Interviewer: The starting design is a 116-residue nanobody against a YfeK family protein from Pseudomonadota.

Target: MFNVIRISMMKRNALLFLLCTLFATPLLAKLNAHEEARIAAMLSALGEKKDLTFIRNGSSHNSEEAVSHLQLKLSKTRNRLDSAEQFIDNVASTSSVSGKPYLVRVDGKEETAQVFLHQLIAETDKTVKP

Starting binder: QLQLVESGGGLVQAGGSLRLSCTASGSANGMGWFRQGPGKEREFVAYIFIKNGNPYYADSVKGRFTISRDNAKNTLYLQMNSLKSEDTAVYYCAAIRLRPRVRLVWGKGTRVTVSS

How does it sit?

Designer: It lies across a mostly helical surface. Numbering each chain sequentially, without an antibody scheme, binder Phe34, Tyr47, Phe49 and Ile96 cover target residues including Ala37, Ala40, Ser44 and Val67. Binder Tyr56 meets target Gln71, Leu74 and Arg78, while binder Val102 and Leu104 reach target Thr124, Thr127 and Val128. All structures and outcomes here are computed predictions, not laboratory measurements.

Interviewer: What does the binder substitution p.Phe49Ser do?

Designer: It is predicted to impair binding severely. Binder Phe49 rests against target Ser44 and Val67, and with serine the nanobody has no reliable placement. A small polar side chain probably leaves that space unfilled.

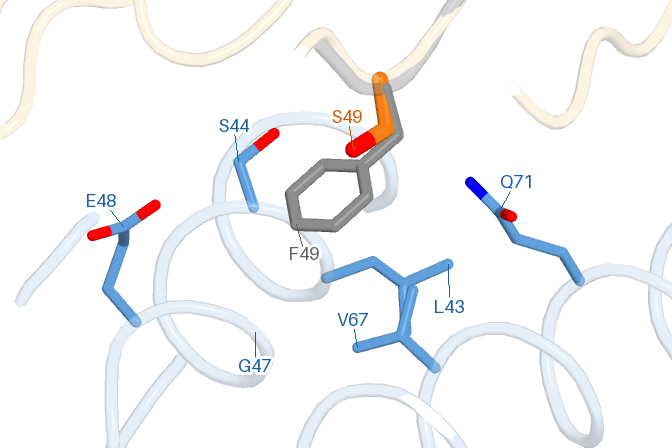
Binder p.Phe49Ser, with the old side chain gray, the new one orange, and target residues including Ser44 and Val67 blue. Here and below, any dashes link polar atoms that lie close in one sampled model; the text follows the consensus of the predictions, so the two can differ.

Interviewer: And p.Asn52Thr?

Designer: It is predicted to be harmless but no help, so the starting design stays. Either side chain only grazes target Glu64, Ser68 and Gln71, which may explain the indifference.

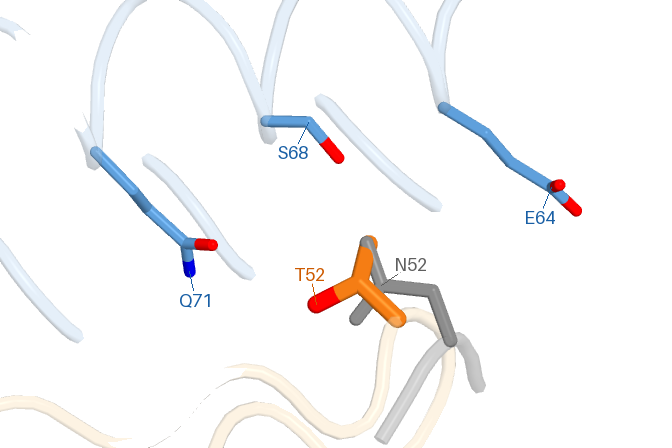
Binder p.Asn52Thr beside target Glu64, Ser68 and Gln71.

Interviewer: How about p.Arg97Gly/p.Val102Phe?

Designer: That candidate scores below the start. Binder Arg97 has no consistent partner, while Val102 touches target Thr124 and Thr127, with a backbone hydrogen bond to the latter. The variant's position is uncertain, and neither substitution can be blamed alone.

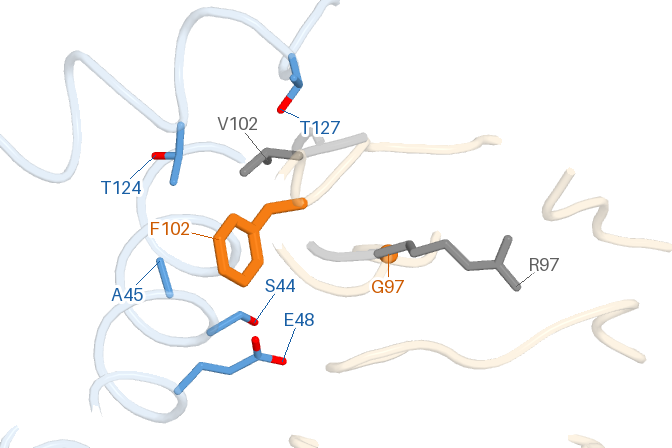
Binder p.Arg97Gly/p.Val102Phe with target Ser44, Glu48, Thr124 and Thr127.

Interviewer: What happens with p.Phe49Trp?

Designer: It is predicted to improve binding and becomes the running best. Tryptophan keeps the contacts with target Ser44 and Val67 and adds Gly47 and Glu64, while binder Lys51 gains a salt bridge to target Glu48. The larger ring seems to fill this helical surface better.

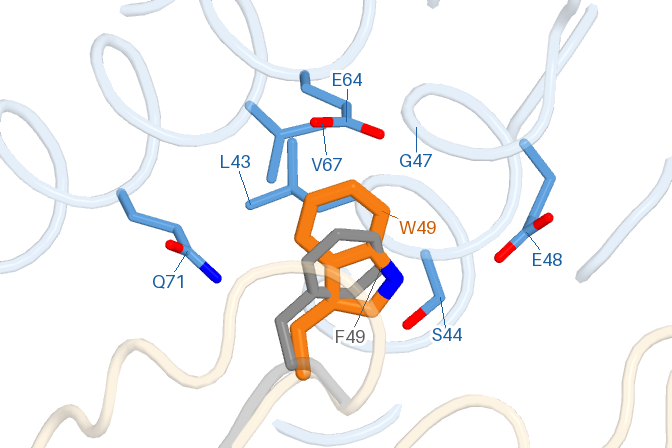
Binder p.Phe49Trp among target Ser44, Gly47, Glu64 and Val67.

Interviewer: And adding p.Gly30Leu?

Designer: This is expected to enhance affinity greatly, and it joins Trp49 in the running best. Glycine makes no lasting contact, whereas leucine lies against target Ala40, plausibly burying its methyl group. Binder Tyr47 also switches its hydrogen bond from target Ser44 to Gln71, and binder Arg42 bonds to target Ala33, backbone to backbone. Binder Asn29 loses its bond to target Glu48.

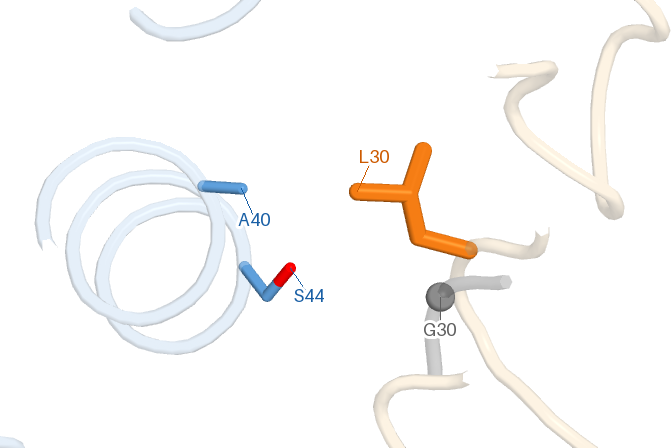
Binder p.Gly30Leu near target Ala40 and Ser44.

Interviewer: How does p.Tyr56Ile fare?

Designer: It scores far below the running best, where binder Tyr56 leans on target Gln71. With isoleucine, no dependable arrangement emerges. A branched side chain may be a poor substitute for a flat ring against glutamine.

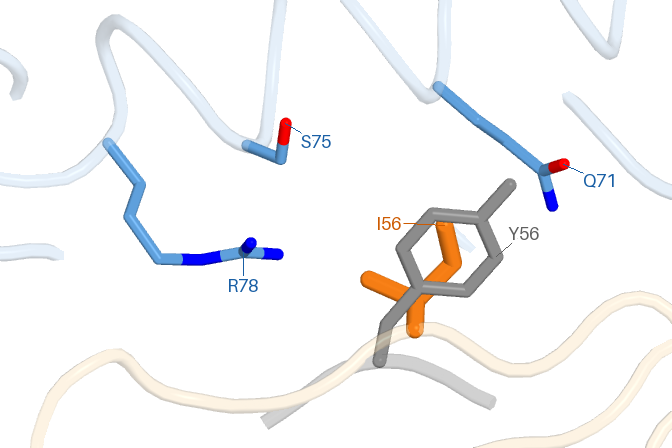
Binder p.Tyr56Ile with target Gln71, Ser75 and Arg78.

Interviewer: What about p.Leu30Arg/p.Leu104Phe?

Designer: The pair is predicted to be very harmful. The binder's leucines touch target Ala40 and Val128 respectively, and without them the docking is unresolved. Charge beside alanine or extra bulk beside valine could be responsible.

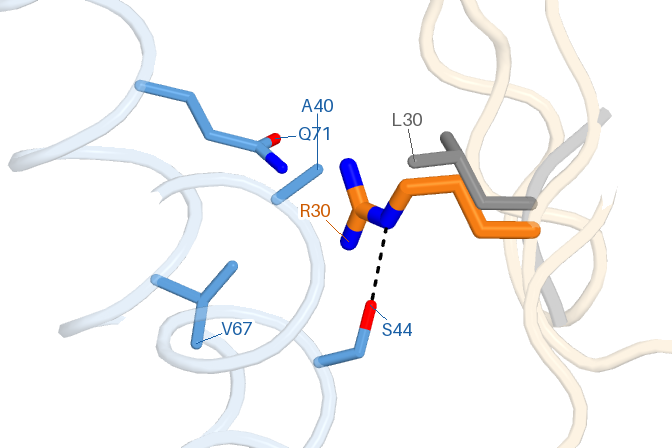
Binder p.Leu30Arg near target Ala40, Ser44, Val67 and Gln71.

Interviewer: What does p.Tyr47Phe do?

Designer: It is expected to reduce affinity sharply. Binder Tyr47 both presses against and hydrogen-bonds to target Gln71. Phenylalanine lacks only the hydroxyl, yet the complex cannot be placed with confidence, suggesting that this bond matters.

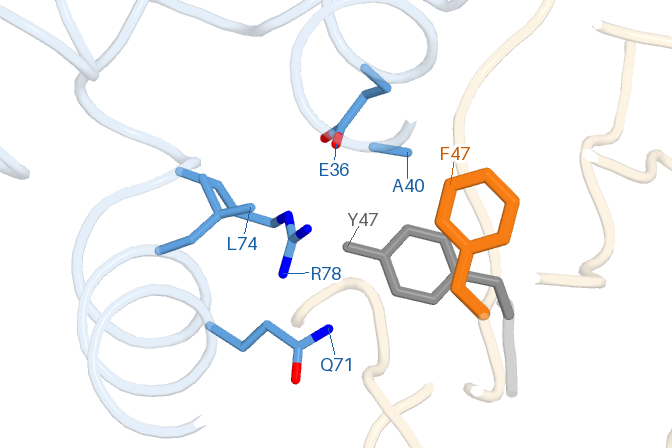
Binder p.Tyr47Phe among target Ala40, Gln71, Leu74 and Arg78.

Interviewer: And p.Tyr56Asp?

Designer: This candidate scores below the running best. Aspartate trades the ring's contact with target Gln71 for contact with Ser75 and a salt bridge to Arg78. Hydrogen bonds appear elsewhere, but binder Tyr47 lets go of target Gln71, and binder Arg42 loses its backbone bond. The new charge pair apparently cannot compensate.

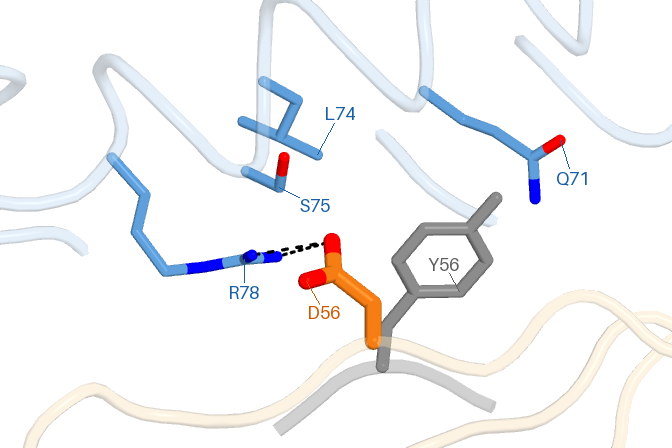
Binder p.Tyr56Asp beside target Gln71, Ser75 and Arg78.

Interviewer: How about p.Leu30His?

Designer: It is predicted to impair binding badly. Histidine gives up leucine's contact with target Ala40 and hydrogen-bonds to target Ser44 and Gln71, while binder Tyr47 and Arg42 lose their bonds. Nonpolar cover here seems worth more than polar contacts that rearrange the neighbours.

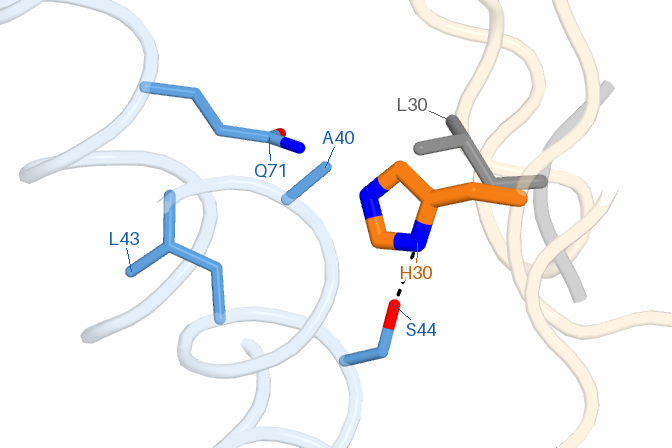
Binder p.Leu30His with target Ala40, Ser44 and Gln71.

Interviewer: What comes of p.Leu104Thr?

Designer: It is predicted to be very harmful. Binder Leu104 sits against target Val128, and the threonine variant finds no convincing fit. Being shorter and more polar, threonine probably cannot maintain that hydrophobic contact.

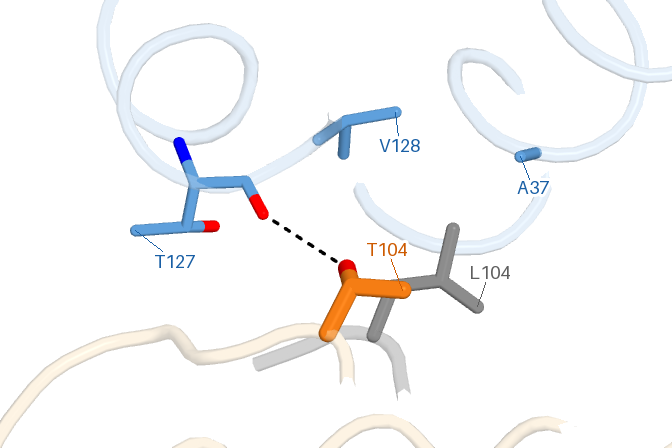
Binder p.Leu104Thr near target Ala37, Thr127 and Val128.

Interviewer: And p.Trp49Phe/p.Val102Phe?

Designer: Together they score far below the running best. Binder Phe49 still touches target Leu43, Ser44 and Val67, but cannot make the hydrogen bond that Trp49 now has with target Gln71. Binder Phe102 spreads over target Ala41, Thr124, Thr127 and Val128 but loses valine's backbone bond. Either loss could contribute.

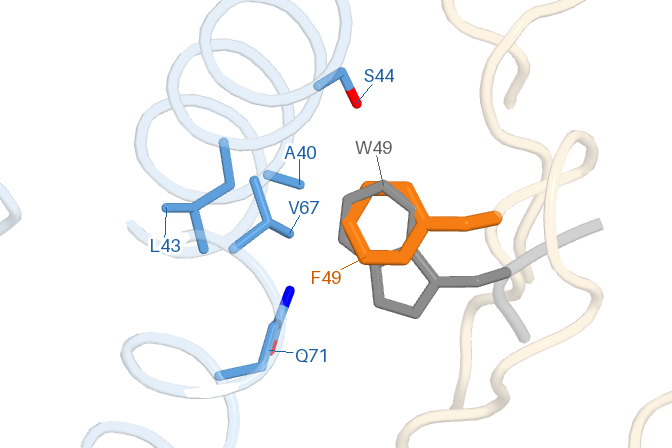
Binder p.Trp49Phe among target Leu43, Ser44, Val67 and Gln71.

Interviewer: What about p.Asn29Asp/p.Tyr47Lys?

Designer: That is expected to reduce affinity greatly. Binder Asn29 only brushes target Glu48, while binder Tyr47 holds target Gln71, and the variant has no trustworthy placement. Losing the tyrosine is a plausible cause, though aspartate might also repel the glutamate.

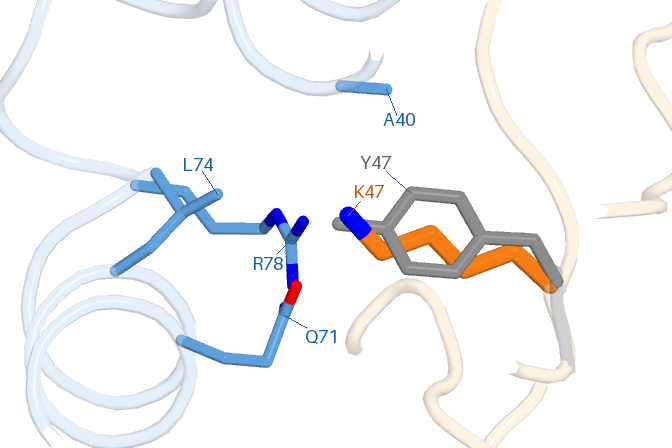
Binder p.Tyr47Lys, overlaid on the earlier design's pose, with target Ala40, Gln71, Leu74 and Arg78.

Interviewer: How does p.Arg99Phe fare?

Designer: It scores far below the running best. Binder Arg99 forms a salt bridge with target Glu48, which phenylalanine merely lies against. Binder Leu30 also slips off target Ala40. Although binder Asn29 regains its bond to that glutamate, a positive partner appears to suit it better.

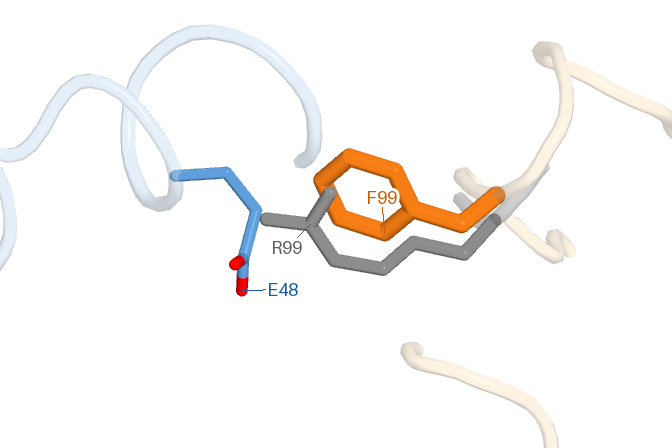
Binder p.Arg99Phe beside target Glu48.

Interviewer: And p.Val102Phe/p.Arg103Glu?

Designer: The pair is predicted to be helpful, and both enter the running best. Binder Phe102 loses valine's backbone bond to target Thr127, but extends the packing from target Thr124 to Ala41 and Thr127. Binder residue 103 hardly reaches target Thr127 in either form. Broader packing may help, but the other Phe102 candidates score poorly, and the charge reversal could matter too.

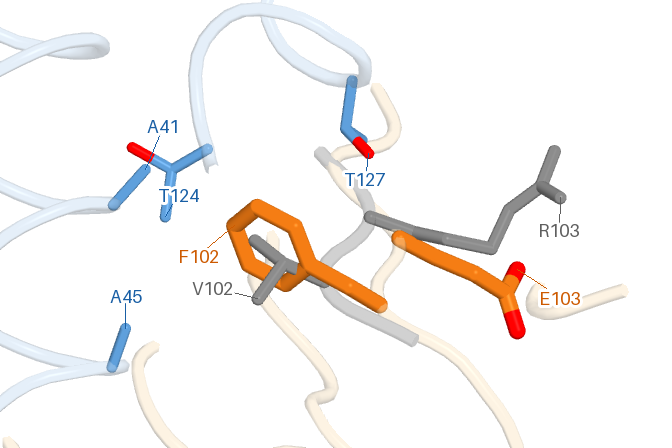
Binder p.Val102Phe/p.Arg103Glu with target Ala41, Thr124 and Thr127.

Interviewer: What happens with p.Trp49Leu/p.Tyr56Leu?

Designer: It is predicted to impair binding severely. Binder Leu49 touches target Ser44 and Gln71 but lacks tryptophan's hydrogen bond and its reach to target Leu43 and Val67. Binder Leu56 keeps target Gln71 and adds Leu74, while binder Tyr47 and Arg42 lose their bonds. Either missing ring might account for the drop.

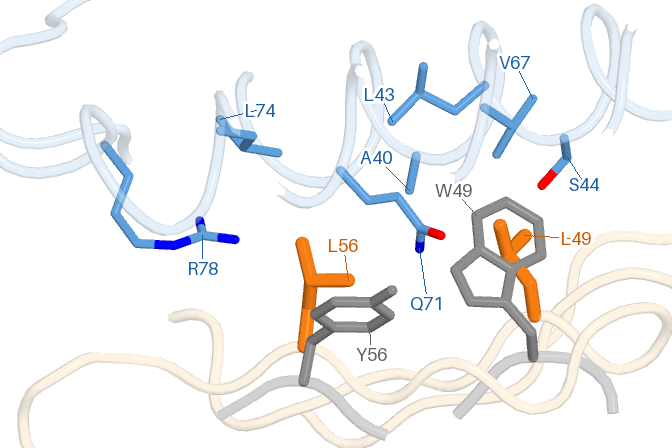
Binder p.Trp49Leu/p.Tyr56Leu among target Leu43, Ser44, Val67, Gln71 and Leu74.

Interviewer: Which design is best overall?

Designer: The one carrying p.Gly30Leu/p.Phe49Trp/p.Val102Phe/p.Arg103Glu. It scores far above the start, and its interface is predicted with confidence.

Final binder: QLQLVESGGGLVQAGGSLRLSCTASGSANLMGWFRQGPGKEREFVAYIWIKNGNPYYADSVKGRFTISRDNAKNTLYLQMNSLKSEDTAVYYCAAIRLRPRFELVWGKGTRVTVSS

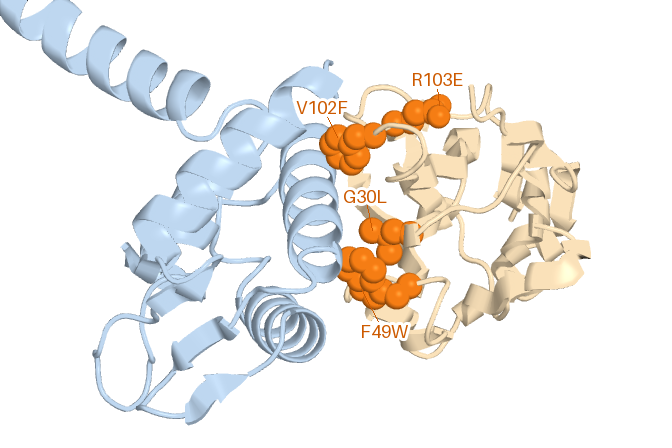
The whole final complex, with the target pale blue, the binder pale orange, and side chains that differ from the start as orange spheres.

Interviewer: What does this target want from a binder?

Designer: The predictions favor nonpolar cover for its small hydrophobic residues, with binder Leu30 on target Ala40 and binder Leu104 on target Val128. Around target Gln71 they favor aromatic side chains: binder Tyr47 and Trp49 supply hydrogen bonds, and Tyr56 supplies packing. The tryptophan also spans target Leu43, Ser44 and Val67. Positive charge is preferred at binder position 99, facing target Glu48, while binder Phe102 and Glu103 are supported only as a pair.

On the binder, the predictions argue against shrinking residue 49, removing the hydroxyl at 47 or the ring at 56, and putting polar side chains at 30 or 104. They also disfavor new hydrogen bonds or salt bridges that come at the expense of these central contacts.